Scientist: The site on human lysosomal thioesterase PPT2 mixes greasy and aromatic side chains with charges of both signs. An antibody has to cover the former without leaving the latter buried and unpaired.

The target sequence is: SYKPVIVVHGLFDSSYSFRHLLEYINETHPGTVVTVLDLFDGRESLRPLWEQVQGFREAVVPIMAKAPQGVHLICYSQGGLVCRALLSVMDDHNVDSFISLSSPQMGQYGDTDYLKWLFPTSMRSNLYRICYSPWGQEFSICNYWHDPHHDDLYLNASSFLALINGERDHPNATVWRKNFLRVGHLVLIGGPDDGVITPWQSSFFGFYDANETVLEMEEQLVYLRDSFGLKTLLARGAIVRCPMAGISHTAWHSNRTLYETCIEPWLS

The starting heavy and light variable domains are: VH: QVQLVQSGAEVKKPGSSVKVSCKASGGTFSSYAISWVRQAPGQGLEYLGYIIPIFGTANYNEKFKGRVTITADKSTSTAYMELSSLRSEDTAVYYCARVSYDSYGYEPFDYWGQGTMVTVSS VL: DVVMTQSPLSLPVTLGQPASISCRSSQSLVYSDGNTYLYWFQQRPGQSPRRLIYKVSNRDSGVPDRFSGSGSGTDFTLKISRVEAEDVGVYYCMQGTHWPYTFGQGTKLEIK

This is the structural model for those sequences.
Amino acid sequence: SYKPVIVVHGLFDSSYSFRHLLEYINETHPGTVVTVLDLFDGRESLRPLWEQVQGFREAVVPIMAKAPQGVHLICYSQGGLVCRALLSVMDDHNVDSFISLSSPQMGQYGDTDYLKWLFPTSMRSNLYRICYSPWGQEFSICNYWHDPHHDDLYLNASSFLALINGERDHPNATVWRKNFLRVGHLVLIGGPDDGVITPWQSSFFGFYDANETVLEMEEQLVYLRDSFGLKTLLARGAIVRCPMAGISHTAWHSNRTLYETCIEPWLS
Amino acid sequence: QVQLVQSGAEVKKPGSSVKVSCKASGGTFSSYAISWVRQAPGQGLEYLGYIIPIFGTANYNEKFKGRVTITADKSTSTAYMELSSLRSEDTAVYYCARVSYDSYGYEPFDYWGQGTMVTVSS
Amino acid sequence: DVVMTQSPLSLPVTLGQPASISCRSSQSLVYSDGNTYLYWFQQRPGQSPRRLIYKVSNRDSGVPDRFSGSGSGTDFTLKISRVEAEDVGVYYCMQGTHWPYTFGQGTKLEIK
Repeated sequence: SYKPVIVVHGLFDSSYSFRHLLEYINETHPGTVVTVLDLFDGRESLRPLWEQVQGFREAVVPIMAKAPQGVHLICYSQGGLVCRALLSVMDDHNVDSFISLSSPQMGQYGDTDYLKWLFPTSMRSNLYRICYSPWGQEFSICNYWHDPHHDDLYLNASSFLALINGERDHPNATVWRKNFLRVGHLVLIGGPDDGVITPWQSSFFGFYDANETVLEMEEQLVYLRDSFGLKTLLARGAIVRCPMAGISHTAWHSNRTLYETCIEPWLS
Repeated sequence: QVQLVQSGAEVKKPGSSVKVSCKASGGTFSSYAISWVRQAPGQGLEYLGYIIPIFGTANYNEKFKGRVTITADKSTSTAYMELSSLRSEDTAVYYCARVSYDSYGYEPFDYWGQGTMVTVSS
Repeated sequence: DVVMTQSPLSLPVTLGQPASISCRSSQSLVYSDGNTYLYWFQQRPGQSPRRLIYKVSNRDSGVPDRFSGSGSGTDFTLKISRVEAEDVGVYYCMQGTHWPYTFGQGTKLEIK
């Protein structure tokens, strides 16, 4: 039988968004127990990410306990950051495949189609004023906002992303790295036509330098220092990169070709 | 030259709800925190919560356990605070305030509304 | 919740003399960005509060330079170098580092 699958949704999202993904799993892996976690839905997805990590941890413990052979995580958009932090804080997780579905793993710096609707004027050059304060850090989007033109403020003020990336010292960093390295595979999915994740290479641990030139994962200090285990995972052959063009942000979990190519092989 | 003008005084019965408005003029509304603070007669100040209107959601003091709702309407530059299941100890002056949190260089402004007296009595 | 303790709670002062108000927090107010989000407010009789000092020691625009703030960590002080009649009112410290943000009990300043 197949390992259970746990699905974690993204910003302003709910479990209904994954109905097509559930159909695909049922067709290719019949009998697989799939749980789409119905926590922090809609506006609740703006709650601080550490609060969300704690809530999702409580929900996954009984599922993992019932599956000693292991589980798989499929984590979409903001949910991929929740899942990565979860794998760092749980010393007893049994996750085989961590499938990161178009997640802003190195942060977000874009007033994309969603942000333009939410913000009638361009805000990306000014969001650092809001986000890099205690008041802003109480909202999830600010927890992973990464302004490449104010990297000093990001490094000092981020209450979440700079910590889980090991970009700022934390007493638990060694333990978090050890826990994250227990994952069997890290499957990175994303693409240039996403339209929301900015830069889209954030889904592959790439990000902008100060000139907005994208540096790939292997050029990032967090990779070179192996701050949370990326270099170790790559050396083990545990990192799978599955880029796909032509998919918009809301379509990753409802594209059959994407599922068959990037997700299905990792659901053992 | 920012000005915060609140709705008028209210007298309410226990168990009912009150909704206080706070209209901002003379400045940018969407990118600053709008806070709600109350002061019972002869007492100090108590923080209820705040909203950053650009995010469209609020951060609440847990003490009020789902009794408070803070919203904002960007099109009218108006913030609202609604307190439900009113008790006599909720009798207070309710203030809105714009408290700058820009720690990165711009001169912060602190503007308070005139206050709204809410009296809860049977 | 962080408890903010002010001392004294009542402060009678002779005109022209200095005044000093202490505020102590139950936890450090230094945020991860190195800033300390400690504020002082003045509430004159019958008026809304007015911010005097932000981030420990920075005076707001229009606040007379006889007001100064100092301190670090958990211990903070508001000083008035020469009290004037218009300074009568209640003074509050507030912390903005740890949600929920909290106020001290207030210090009532009166002219003897």

Numbering is sequential along each chain. How does this antibody sit on the site?

Colleague: All structures and binding effects here are computed predictions, not laboratory measurements. Heavy CDR2 lies against a hydrophobic patch that includes target Ile130, Trp135 and Phe139, while light CDR1 reaches target Pro134 and Asn156. Each variant is compared with its parent, the best design up to that point.

Scientist: How would you classify the effect on binding of heavy Tyr104 to Trp with light Trp99 to Arg?

Colleague: Decreased, in the prediction, so the parent stays. Heavy Tyr104 rests on target Leu153, whereas Trp finds no lasting partner. Light Arg99 keeps the contact with target Glu138 and adds a salt bridge, but also approaches target Arg47. That repulsion may offset the bridge, though either swap could be responsible.

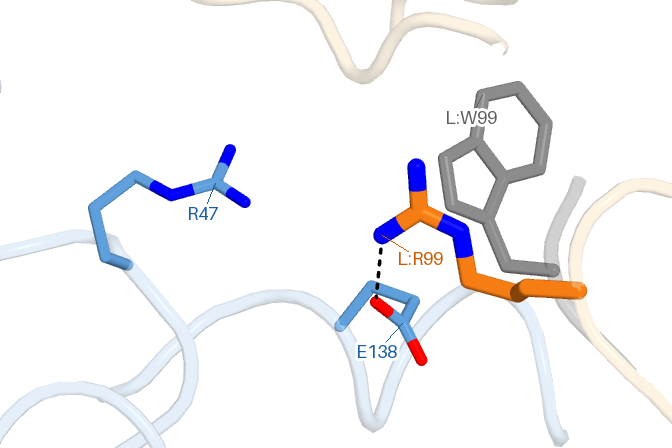
Light Trp99 to Arg beside target Arg47 and Glu138, with the old side chain gray, the new one orange and target residues blue. Dashes in these pictures mark polar contacts in a single prediction; the discussion ignores those that don't recur across predictions.

Scientist: Which way does affinity move with heavy Ile54 to Val and heavy Thr57 to Val?

Colleague: Sharply downward, as modelled. In the parent, heavy Ile54 touches target Phe119 and Met123, and heavy Thr57 touches target Leu46 and Phe139. The swaps remove a carbon from one and a hydroxyl from the other. The variant cannot be placed reliably, so poorer packing is only a guess.

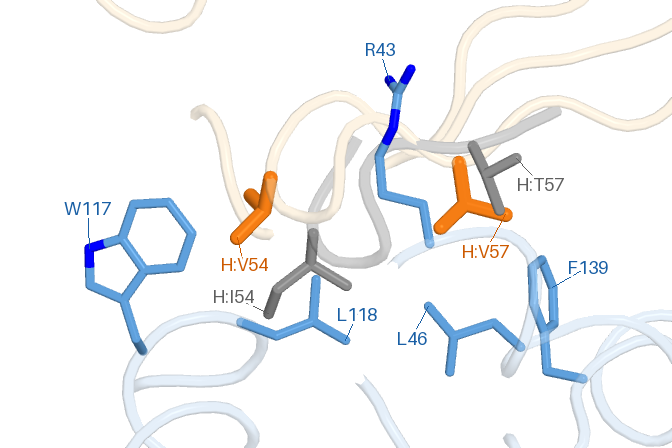
Heavy Ile54 to Val and Thr57 to Val, with the old binder laid onto the new pose, near target Arg43, Leu46, Trp117, Leu118 and Phe139.

Scientist: If a variant with heavy Ser100 to Gly and light Ser32 to Thr were built, would it beat the parent?

Colleague: Most likely, by a slight predicted margin, and it becomes the parent. Heavy position 100 has no stable contact either way. Light Thr32 gives up serine's hydrogen bond to the backbone of target Asn156 and only grazes that region. Elsewhere, heavy Pro108 gains packing against target Trp135, while heavy Asn59 loses it against target Glu138. These contacts don't clearly explain the gain.

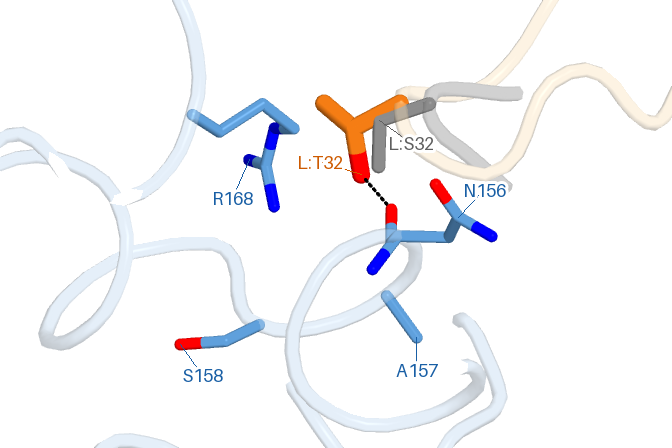
Light Ser32 to Thr beside target Asn156, Ala157, Ser158 and Arg168.

Scientist: Is binding increased, decreased or unchanged by heavy Ser31 to His with light Thr32 to Ser?

Colleague: Essentially unchanged in the model, so neither is kept. Heavy Ser31 merely brushes target Ile130, whereas His rests against target Met123. Light Ser32 recovers its hydrogen bond to target Asn156. Added contacts need not bring a net benefit.

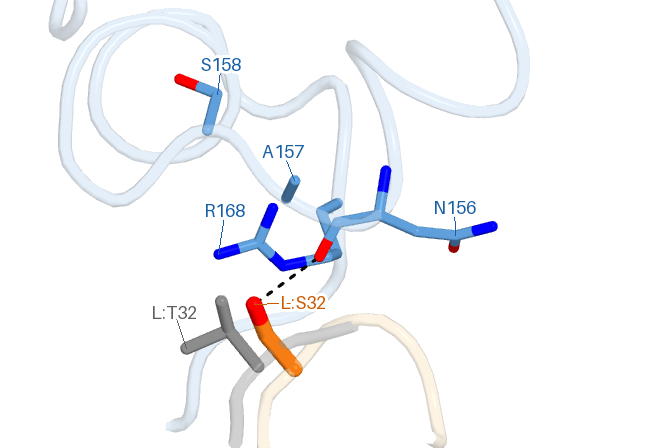
Light Thr32 to Ser beside target Asn156, Ala157, Ser158 and Arg168.

Scientist: Where does affinity go with heavy Tyr50 to Met alone?

Colleague: Far downward, by prediction. Met still touches target Trp135 and Phe139, but cannot make tyrosine's hydrogen bond to the backbone of that tryptophan. Heavy Ile52 and light Asp33 also lose packing, and heavy Lys65 comes near target Arg47, a like charge. A new hydrogen bond from heavy Tyr101 to target Arg129 doesn't rescue it. I infer that heavy position 50 needs the rigid ring, its hydroxyl or both.

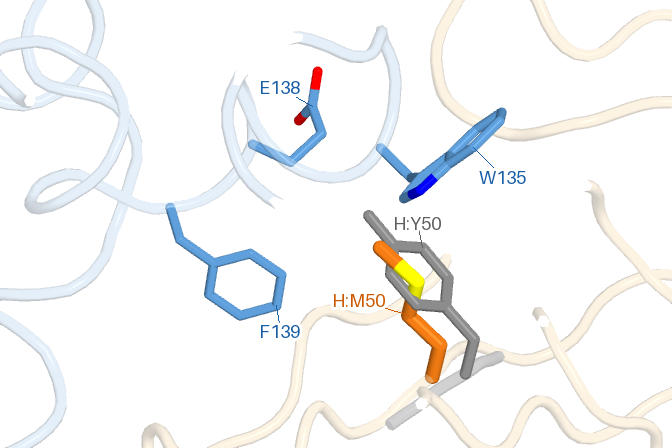
Heavy Tyr50 to Met beside target Trp135, Glu138 and Phe139.

Scientist: Would heavy Asn59 to Arg, light Thr32 to Ser and light Tyr101 to Phe together outdo the parent?

Colleague: Most likely, yes. Predicted binding improves, and all three carry forward. Heavy Asn59 only skims target Glu138 and Phe139, but the longer Arg lies against target Pro48 and forms salt bridges with target Glu51 and Glu138. Those plausibly outweigh its closeness to target Arg47. Light Phe101 trades a hydrogen bond to the backbone of target Pro134 for packing there, and still touches target Trp135. Light Ser32 regains its bond to target Asn156. The credit belongs to the set.

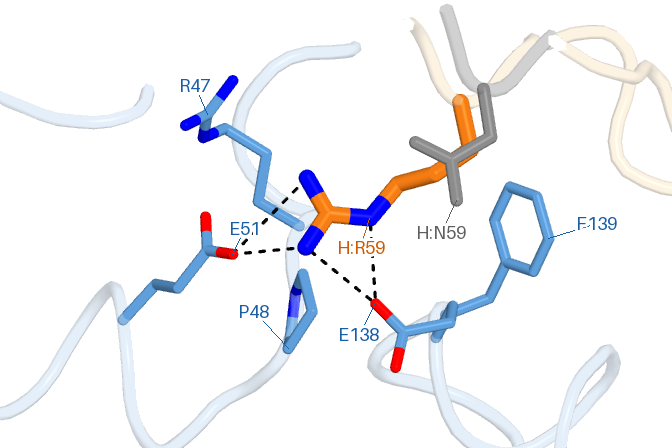
Heavy Asn59 to Arg among target Arg47, Pro48, Glu51, Glu138 and Phe139.

Scientist: Classify this combination: heavy Ile52 to Trp and Ile54 to Phe, with light Tyr31 to Ser, Tyr37 to Val and Phe101 to Trp.

Colleague: Predicted binding is greatly decreased. In the parent, the two heavy isoleucines cover target Phe119, Ile130 and Phe139, and the three light rings gather around target Pro134. The variant has no trustworthy pose. Enlarging three side chains may crowd the interface, while shrinking two may leave gaps.

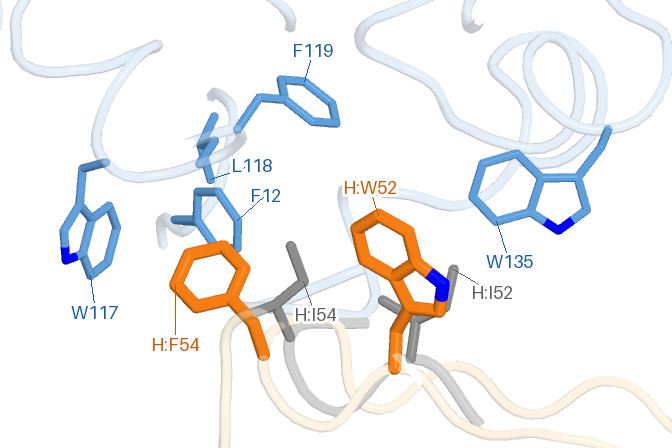
Heavy Ile54 to Phe and Ile52 to Trp, with the old binder laid onto the new pose, near target Phe12, Trp117, Leu118, Phe119 and Trp135.

Scientist: Which direction does affinity take with heavy Tyr50 to Lys, Phe55 to Leu and Tyr106 to Arg, plus light Ser32 to Asp and Asp33 to Trp?

Colleague: Steeply downward, as computed. The parent's heavy Phe55 nestles among hydrophobic residues including target Leu127, Phe139 and Ile141. Both heavy tyrosines touch target Trp135, and both light residues hydrogen-bond to target Asn156. The new arrangement is too uncertain to read, but putting charges where rings met a greasy surface is probably costly.

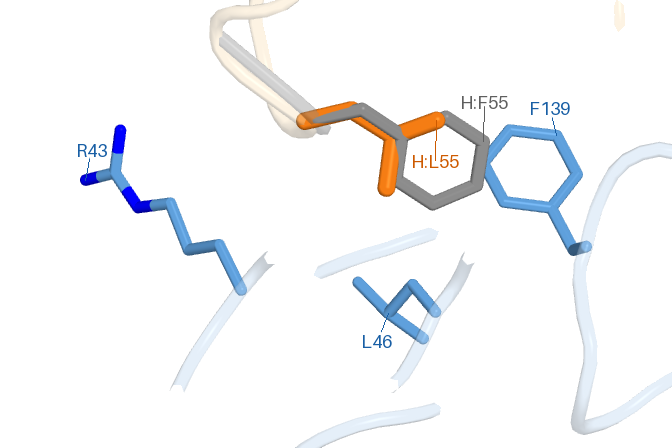
Heavy Phe55 to Leu, with the old binder laid onto the new pose, near target Arg43, Leu46 and Phe139.

Scientist: Suppose a variant had heavy Ala33 to Val, heavy Arg59 to Asn and light Phe101 to Tyr. Would it beat the parent?

Colleague: Probably not; it is predicted to fall far short. Heavy Asn59 loses both salt bridges, while light Tyr101 regains its bond to target Pro134. Heavy Val33 reaches target Trp135, where Ala had no steady contact, and heavy Phe55 loses its hold on target Arg43 and Ile130. The branched valine may be nudging the interface out of place.

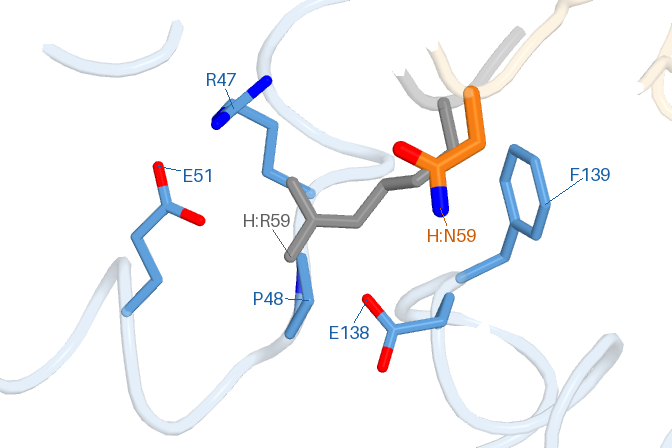
Heavy Arg59 to Asn among target Arg47, Pro48, Glu51, Glu138 and Phe139.

Scientist: How would you classify heavy Arg59 to Asn and light Phe101 to Tyr with light His98 to Glu instead?

Colleague: Binding is expected to decrease, so the parent stands. Heavy Asn59 offers a hydrogen bond to target Glu138 in place of the salt bridges, and light Tyr101 again bonds to target Pro134. Light position 98 has no lasting contact either way, but light Ser32 loses its hydrogen bond. Both variants that undo heavy Arg59 and light Phe101 fare worse, which supports the pair without separating them.

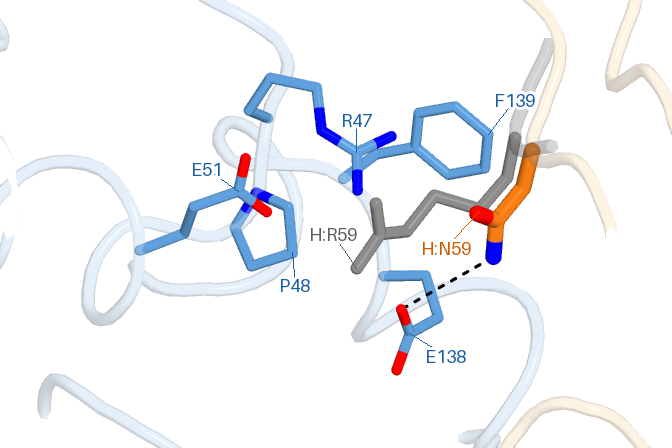
Heavy Arg59 to Asn beside target Arg47, Pro48, Glu51, Glu138 and Phe139.

Scientist: Which way does affinity move with heavy Ser31 to Met, Val99 to Gly, Gly100 to Ser and Tyr104 to Thr, plus light His98 to Lys?

Colleague: Upward, in the prediction, making this the parent. Where heavy Ser31 grazed target Ile130, the long, flexible Met lies across target Met123, Asn126 and Leu127. Heavy Gly99 loses valine's faint touch on target Trp135, and the other swapped positions have no stable contact before or after. Heavy Tyr101 also gains packing against target Ile130 as heavy Phe55 loses it. The methionine is the visible change, but reshaping heavy CDR3 could matter as much.

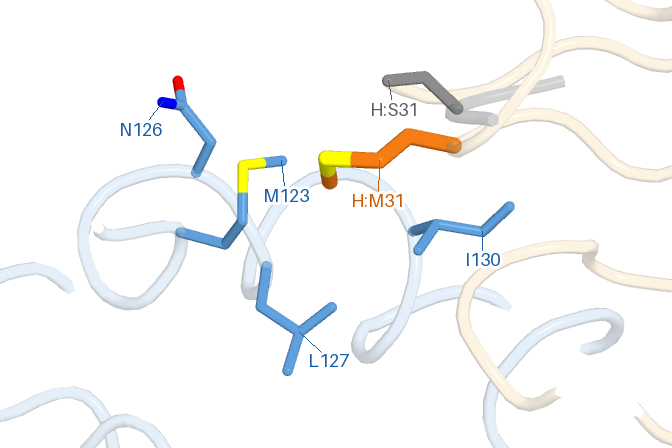
Heavy Ser31 to Met beside target Met123, Asn126, Leu127 and Ile130.

Scientist: If built, would heavy Ser30 to Phe with heavy Met31 to Asp bind better than the parent?

Colleague: Probably not; they are modelled as even, and the parent stays. Heavy position 30 shifts its contact from target Phe119 to Pro120. Heavy Asp31 keeps only target Met123, while heavy Lys74 gains a hydrogen bond to the backbone of target Leu118. Either the changes cancel or methionine's wider reach matters little.

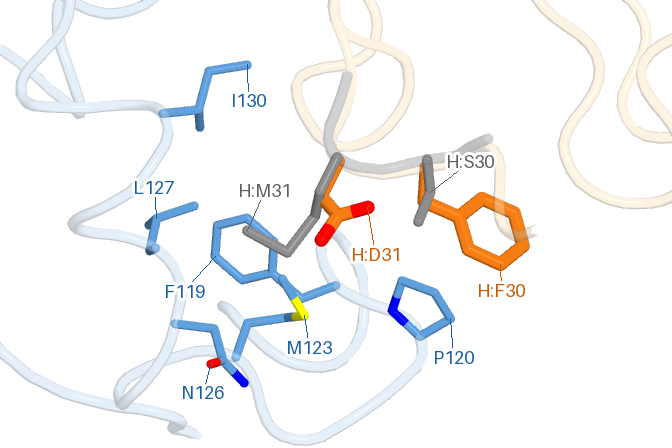
Heavy Met31 to Asp and Ser30 to Phe near target Phe119, Pro120, Met123, Asn126, Leu127 and Ile130.

Scientist: Classify the effect of heavy Thr57 to Glu, heavy Pro108 to Val and light Asp33 to His.

Colleague: About unchanged, as computed, so none is adopted. Heavy Glu57 retains target Leu46 and Phe139 and adds a salt bridge with target Arg43. Heavy Val108 touches target Trp135 as Pro did. Light His33 loses the backbone hydrogen bond with target Asn156 and rests on target Arg168 instead. A gain on one chain may balance a loss on the other.

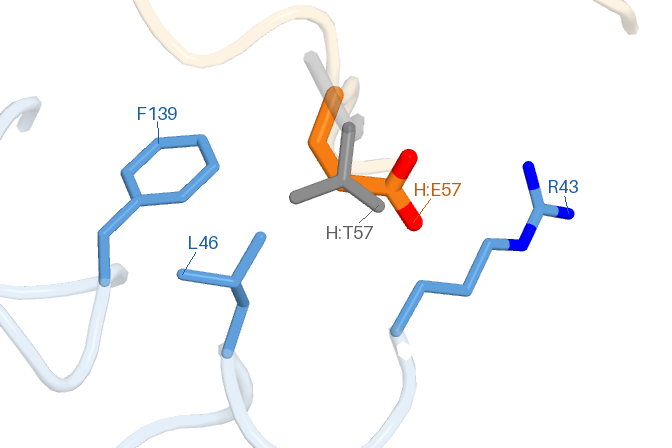
Heavy Thr57 to Glu beside target Arg43, Leu46 and Phe139.

Scientist: Where does affinity go with heavy Met31 to Asp and light Lys98 to Arg?

Colleague: Nowhere much; the prediction stays put, and so does the parent. Heavy Asp31 keeps target Met123 and exchanges packing against target Asn126 and Leu127 for a salt bridge with target Arg129. Light position 98 still has no steady partner. Heavy position 31 seems to tolerate quite different chemistries.

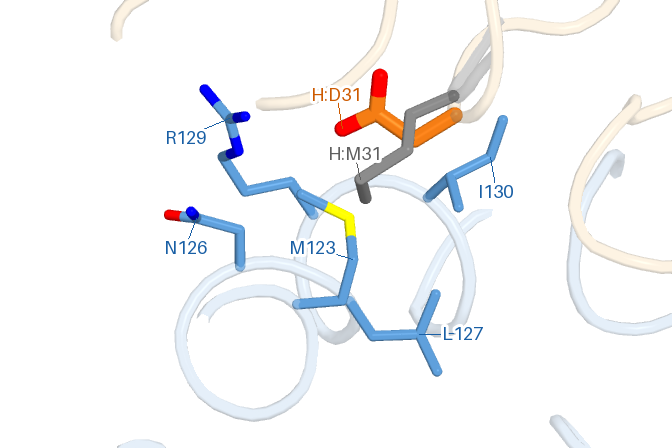
Heavy Met31 to Asp beside target Met123, Asn126, Leu127, Arg129 and Ile130.

Scientist: Which design is best overall?

Colleague: The current parent, predicted to bind far better than the start, with a confidently modelled interface. It differs by heavy Met31, Arg59, Gly99 and Thr104, and light Lys98 and Phe101.

Its sequences are: VH: QVQLVQSGAEVKKPGSSVKVSCKASGGTFSMYAISWVRQAPGQGLEYLGYIIPIFGTARYNEKFKGRVTITADKSTSTAYMELSSLRSEDTAVYYCARGSYDSTGYEPFDYWGQGTMVTVSS VL: DVVMTQSPLSLPVTLGQPASISCRSSQSLVYSDGNTYLYWFQQRPGQSPRRLIYKVSNRDSGVPDRFSGSGSGTDFTLKISRVEAEDVGVYYCMQGTKWPFTFGQGTKLEIK

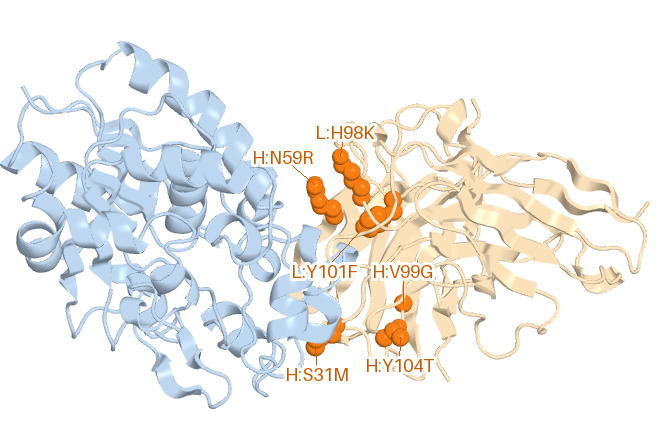
The final complex, with the target pale blue, the binder pale orange and side chains that differ from the start as orange spheres.

Scientist: So what does this target want from a binder?

Colleague: The predictions favor aromatic rings around target Pro134, Trp135 and Phe139. The clearest case is heavy Tyr50, which both packs and hydrogen-bonds. With less certainty, since they changed only in groups, they favor light Tyr31, Tyr37 and Phe101 and heavy Tyr106 there, and hydrophobic heavy Ile52, Ile54 and Phe55 on the adjoining patch. They also favor a long positive side chain at heavy 59, reaching target Glu51 and Glu138, in company with light Phe101.

Heavy position 31 appears forgiving. The predictions argue against replacing the central rings with flexible or charged side chains, resizing several packed residues at once and, tentatively, adding bulk at heavy 33. Nor does a new salt bridge guarantee better predicted binding, so weigh it against nearby charges and the packing given up.